# Redesigning a minibinder against a Streptomyces lipoprotein-releasing system ATP-binding protein

The target was the lipoprotein-releasing system ATP-binding protein from Streptomyces, or possibly one domain of it.

Target sequence: MARGEVRFEGRLLADLDDEELSELRRERFGFVFQYGELLPELTVEENTALPLRLAGQRKKEAHAAAGEVLGRLGLADLGERRPSQVSGGQSQRIAVARALVHRPAVVFADEPTGSLDSSNATAVLDEFLTLARSQGTAVVLVTHDSEVADRADSRYTMRDGSLSAQVREVS

Starting minibinder: SINLIIFKGEEMEMALIYLKAKRDNLKAYADYLEKNGKSKRSKETLEHIKAALKETKKRIKELEAAQ

All structures and changes in binding described here were computed, and none was measured.

## Round 1

Replacing three residues in the binder's first helix, K22A, Y29W and Y32W, gave a predicted loss against the starting design, which remained the incumbent. K22 had formed a salt bridge with target D110, Y29 had packed against target F33, L39 and L50 while hydrogen-bonding to R98, and Y32 had lain against L39, L42 and L50. Alanine cannot form that bridge and tryptophan demands more room, but the variant could not be placed reliably, so the cause stayed open.

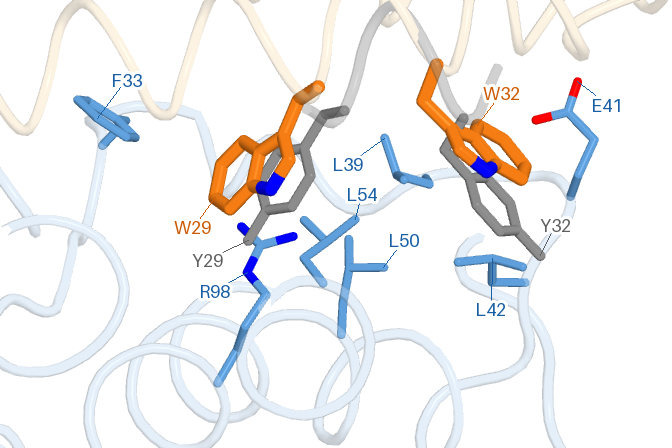
Y29W and Y32W near target F33, L39, L50 and R98, with old side chains gray, new ones orange and target residues blue. The close-ups each come from a single predicted structure, whose polar contacts are dashed; the text counts only contacts that most of the models share.

## Round 2

With E11R, N25R, L26I and Y29G, predicted affinity was far lower, and no dependable pose emerged. Binder E11 had hydrogen-bonded to the backbone of target G4, while N25, L26 and Y29 had all touched target F33. Stripping away the tyrosine ring and bringing a charge to this aromatic patch were both plausible costs.

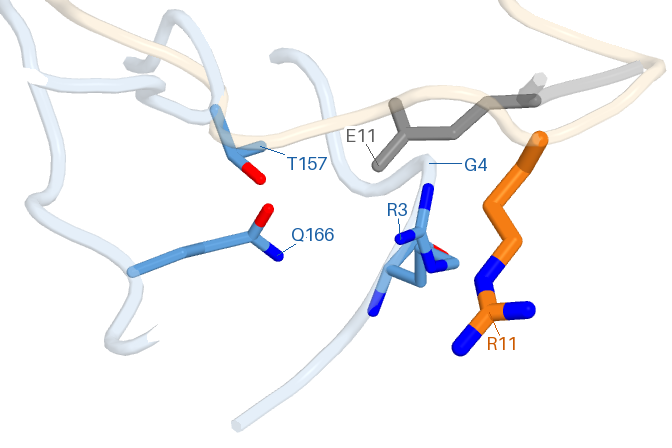
E11R near target R3 and G4, with the variant laid onto the earlier design's pose.

## Round 3

D24E with H48L underperformed in silico. The longer glutamate still touched target R25 but lost the aspartate's salt bridge. In the second helix, leucine could not reproduce the histidine's hydrogen bond to target E37 and made no lasting contact. Either missing polar interaction could have mattered.

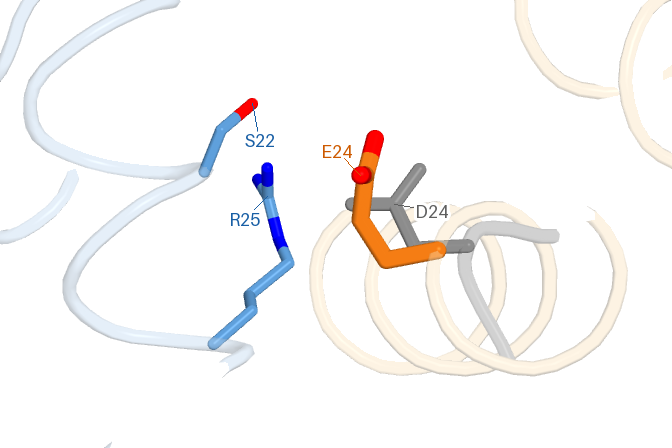
D24E beside target S22 and R25.

## Round 4

The combination I5H, I6L, F7V and Y18K came out behind in the prediction. Binder residues 5 to 7 had run along a target strand, making backbone hydrogen bonds to V139 and L141 amid hydrophobic packing. Y18, on the first helix, had covered target F31, F108 and V142 and hydrogen-bonded to D110. Histidine and lysine may have suited these greasy surfaces poorly, although the pose was too uncertain to tell.

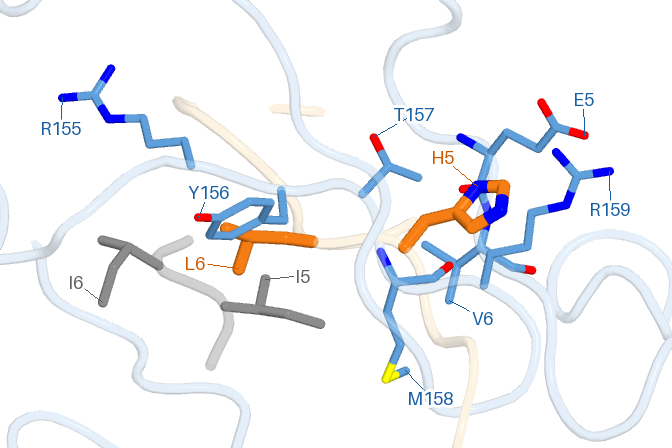
I5H and I6L near target R155, Y156 and M158, with the variant laid onto the earlier design's pose.

## Round 5

Predicted affinity was lower for N3H, L4I, K8I and Y18A. H3 lost the backbone hydrogen bond to target V139, and I4 no longer packed against L129. A18 reached only F108, giving up the tyrosine's other packing and its bond to D110. Removing K8 from beside target R155 should have eased charge repulsion, but any benefit was apparently outweighed.

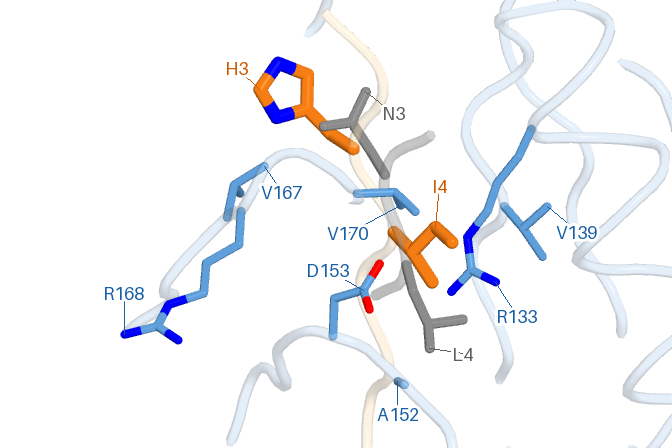
L4I and N3H near target R133, V139, A152 and D153.

## Round 6

I2G with Y32W produced a predicted gain and became the incumbent. Glycine gave up the isoleucine's packing on target L129, A132 and R133, and W32 kept L39 and L42 but lost L50. Elsewhere, binder I17 picked up target F29, while N3 and E11 each lost packing. These contacts did not explain the gain, but they showed that W32, also present in round 1, could be accommodated.

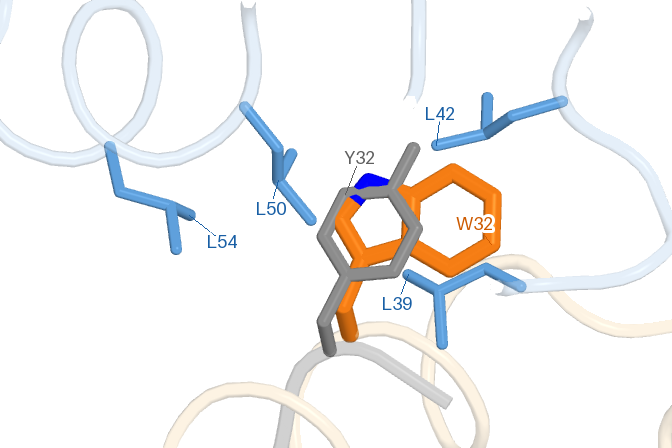
Y32W among target L39, L42, L50 and L54.

## Round 7

N25L and Y29K brought a large predicted loss, with no trustworthy pose. N25 had rested against target F31 and F33. Lysine at 29 removed the ring from the F33, L39 and L50 pocket and would have put a positive charge near R98. That seemed the likelier problem, though the two replacements were not separated.

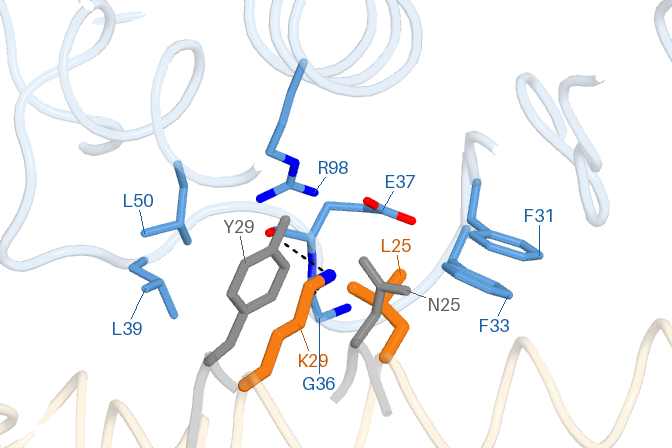
Y29K and N25L near target F31, F33, L39, L50 and R98.

## Round 8

Y18W with A21P fell far behind in the prediction, and the binder shifted on the target. W18 touched more residues, adding target A109 and L141, but lost the hydrogen bond to D110. P21 traded target F31 for R25 and F29. Proline lacks the amide hydrogen needed in mid-helix, so distortion may have contributed alongside the bulkier ring.

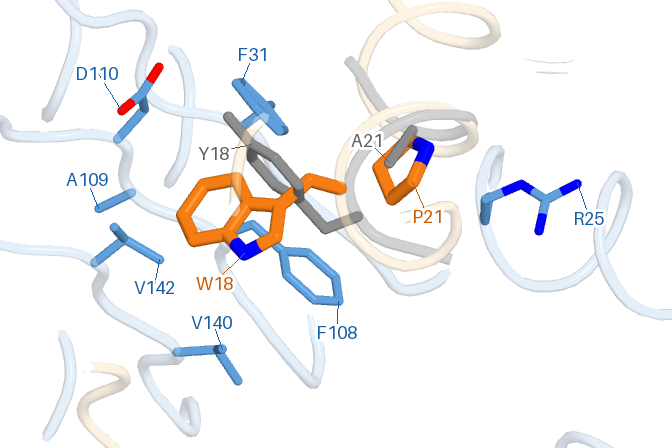
Y18W and A21P near target R25, F31, F108 and D110.

## Round 9

The variant carrying N3Y, Y18W and I49R underperformed badly in silico and had no well-defined pose. In the incumbent, N3 made no persistent contact and I49 only grazed target E37, whereas Y18 was well anchored. A second large loss involving W18 suggested that the site beside target D110 preferred tyrosine's size and hydroxyl.

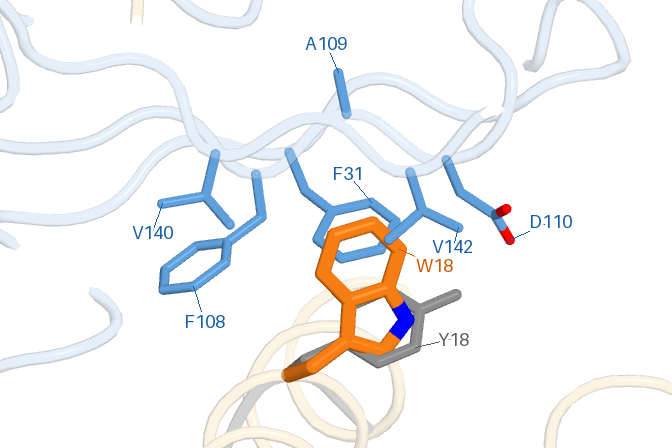
Y18W among target F31, F108, D110 and V142.

## Round 10

F7H, M14I, Y18N and G37Y together left predicted affinity far lower. The pose moved, with H7 making a backbone bond to target L141, I14 reaching V142 and Y37 meeting L42. N18, however, only brushed the pocket that tyrosine had filled, binder A21 left target F108, and the salt bridge from K22 to target D110 disappeared. The new contacts probably could not compensate for a loosened helix.

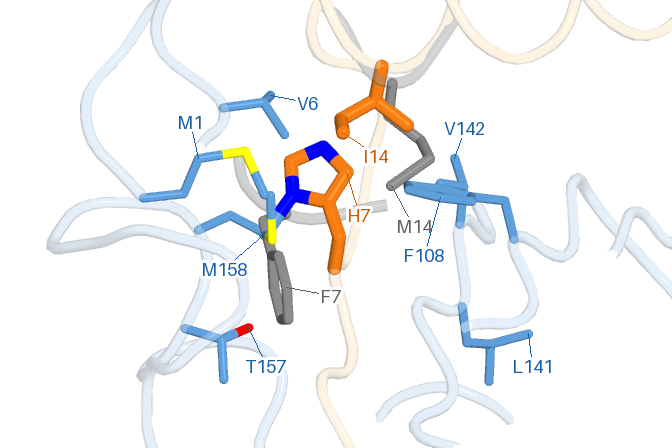
F7H and M14I near target F108, L141 and V142, with the old binder laid onto the new pose.

## Round 11

I5Y, I6V and A21V outperformed the incumbent in silico and were carried forward. The isoleucines at 5 and 6 had made little contact in the round 6 design. Now Y5 formed backbone hydrogen bonds with target V139 and L141 and packed against V140, Y156 and A165, while binder V6 met A149 and A152. On the helix, V21 added target R25 and F29 to the alanine's F31 and F108. Firmer strand pairing and fuller hydrophobic packing could each have helped.

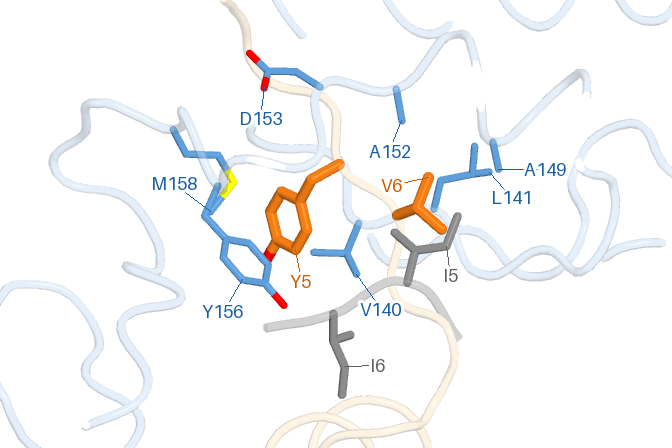
I5Y and I6V near target V140, L141, A149 and Y156, with the old binder laid onto the new pose.

## Round 12

L4M, F7L, K8N and E11D came out ahead in the prediction, and all four entered the incumbent. M4 kept the leucine's packing on target L129, L141 and A152, though not its backbone bond to D153. L7 retained the bond to L141 and touched V140 as well as V142. Neither N8 nor D11 held a stable contact. The aliphatic side chain at 7 may have fitted better, but the contacts offered no clear explanation.

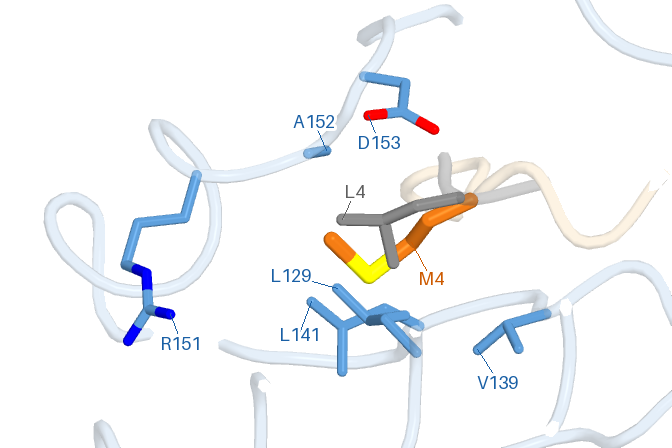
L4M among target L129, V139, L141 and A152.

## Round 13

A large predicted loss followed Y5L, K20R and H48Q. L5 preserved the strand's backbone bonds and its packing on target V140 and Y156, and R20 lay against target R25 as lysine had. Q48 lost the hydrogen bond to target E37, as L48 had in round 3. That loss, or the missing ring at 5, may have contributed, but the modest contact changes hardly accounted for so steep a drop.

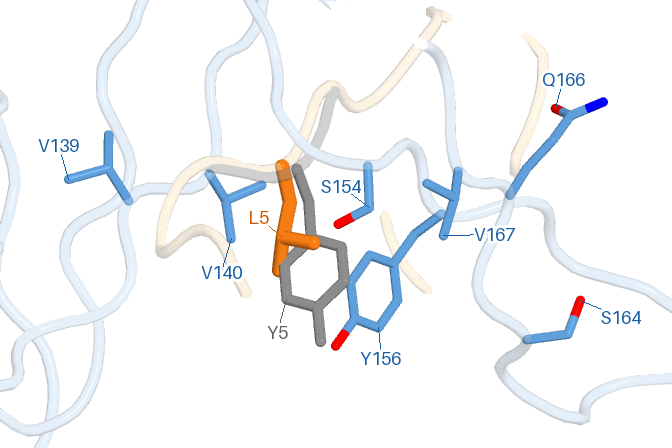
Y5L near target V139, V140, S154 and Y156.

## Round 14

Predicted affinity was higher with I17L, K20R and S42G, and this variant took over as incumbent. L17 kept target L13 and F108 and exchanged target V6 for R25 and F29. R20 still touched R25, while G42 gave up the serine's hydrogen bond to target E41. Leucine's different branching and greater helix propensity offered a plausible explanation. R20 had now appeared in both a loss and a gain, so it was unlikely to have decided either.

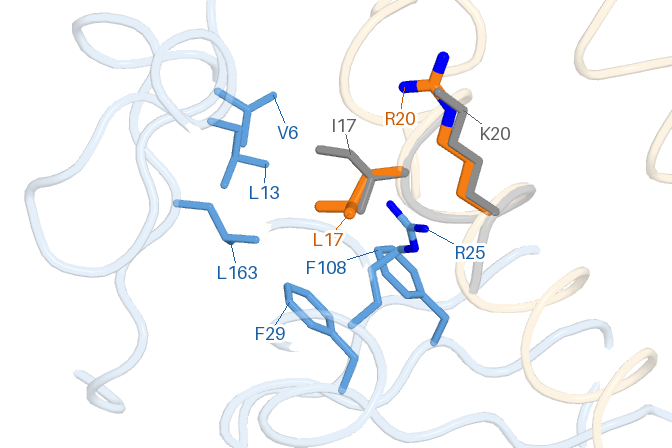
I17L and K20R near target L13, R25, F29 and F108.

## Round 15

Y5F with R20K was about level in the prediction, so the incumbent stayed. F5 kept the backbone bonds to target V139 and L141, with its ring moving from Y156 to T157 and M158. K20 touched target R25 just as arginine had. The hydroxyl at 5 appeared dispensable, and either basic residue seemed to serve at 20.

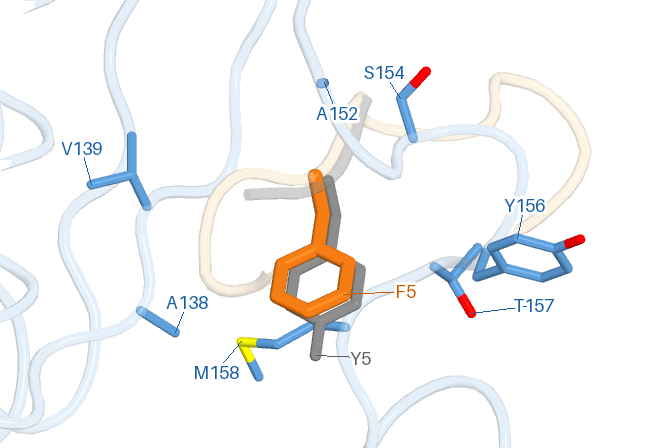
Y5F near target V139, Y156, T157 and M158.

## Round 16

G9E, E10G and N25V left predicted affinity essentially unchanged and were not kept. The two loop positions remained peripheral, with E9 skimming target H144 and G10 skimming R3. V25 held on to target F33 but lost F31, suggesting that asparagine was not essential there.

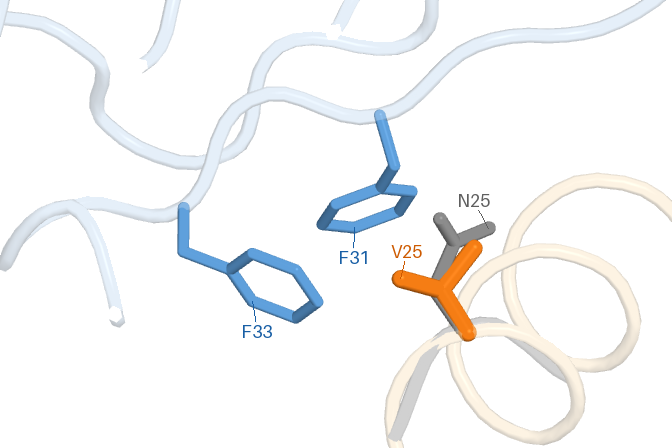
N25V beside target F31 and F33.

## Round 17

V6I, N25V and Y29F performed about as well as the incumbent in silico and did not displace it. I6 added target L141 and A152 to the valine's A149 contact, and V25 again touched only F33. F29 on the binder lost the hydrogen bond to target R98 but still packed against it, along with E37, L39 and L50. The ring at 29 therefore seemed to matter more than the hydroxyl.

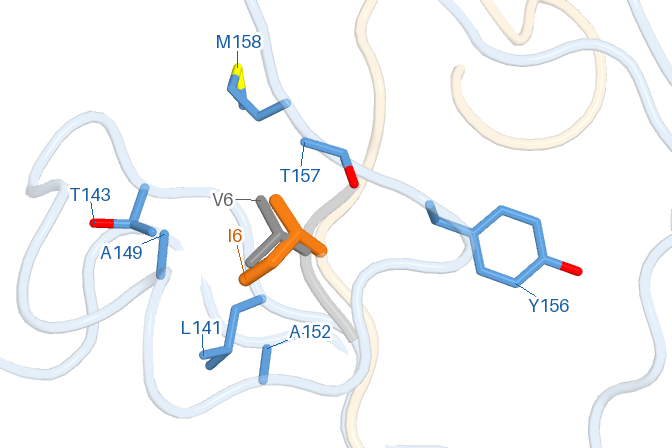
V6I near target L141, A149 and A152.

## Round 18

With G2S, M4F, K22R and L33Y, the design came out far behind in the prediction. S2 lost the glycine's backbone hydrogen bond to target D153. Otherwise little changed: F4 touched the same residues as methionine, R22 kept the salt bridge to target D110, and Y33 added P40 to L39. Strain from the larger side chains was conceivable, but the contacts did not explain the size of the loss.

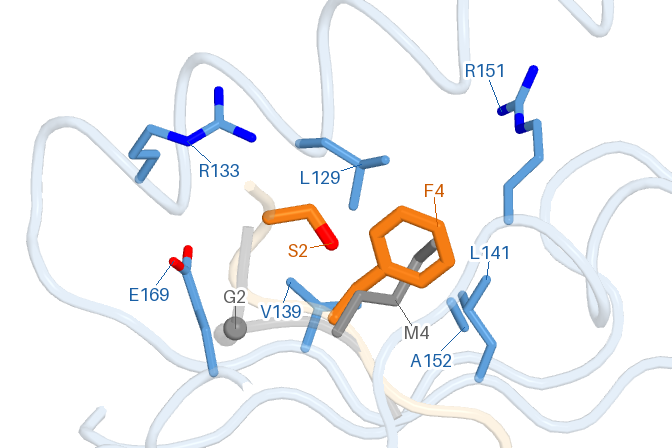
M4F and G2S near target L129, R133, V139 and L141.

## Round 19

N3Q, Y29V and S39D gave a large predicted loss. Q3 kept the backbone bond to target V139 but left R133. V29 reached only target L39, abandoning F33, L50 and R98. D39 put a negative charge beside target E41, where serine had made hydrogen bonds, and neighboring K38 lost its backbone bond to E41 too. An underfilled pocket and charge repulsion were both likely contributors.

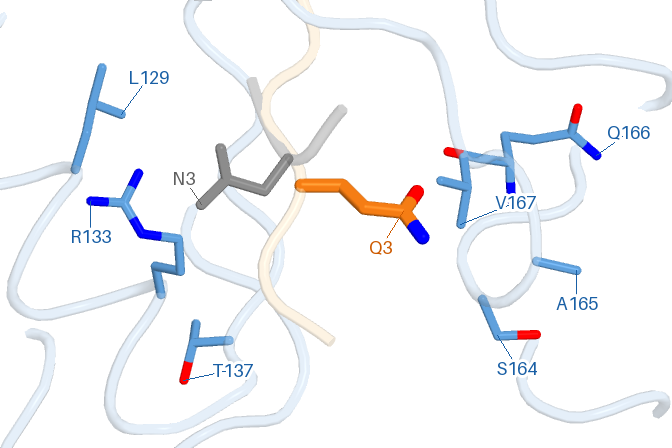
N3Q near target L129, R133 and T137.

## The final design

The best design was the incumbent from round 14, combining the replacements of rounds 6, 11, 12 and 14. It far outperformed the starting binder in silico, and its interface was predicted with confidence.

Final sequence: SGNMYVLNGEDMEMALLYLRVKRDNLKAYADWLEKNGKSKRGKETLEHIKAALKETKKRIKELEAAQ

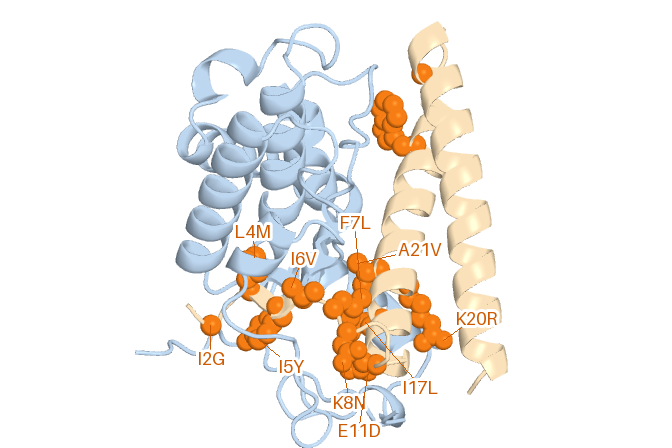
The final complex, with the target pale blue, the binder pale orange and side chains that differ from the start as orange spheres.

## What this target wants from a binder

Because replacements always came in groups, the preferences at individual positions are inferences. The predictions favored a short binder strand paired with target V139 and L141, with hydrophobic side chains at positions 4 to 7. Methionine suited 4, tyrosine or phenylalanine 5, valine or isoleucine 6, and leucine 7, with glycine ahead of the strand at 2.

On the first helix, they favored L17 and V21 against target F29 and F108, and above all aromatic residues at 18 and 29. Every design that replaced Y18, which covered target F31 and F108 and bonded to D110, came out behind. At 29, only phenylalanine appeared to match tyrosine against target L39, L50 and R98. Tryptophan was accommodated at 32, while positions 20 and 25 allowed some latitude.

Around this core, the better-predicted designs kept binder K22 paired with target D110, D24 with R25, S39 with E41 and H48 with E37. The predictions argued against small, charged or oversized residues at 18 and 29, proline within the first helix, and an acidic side chain facing target E41.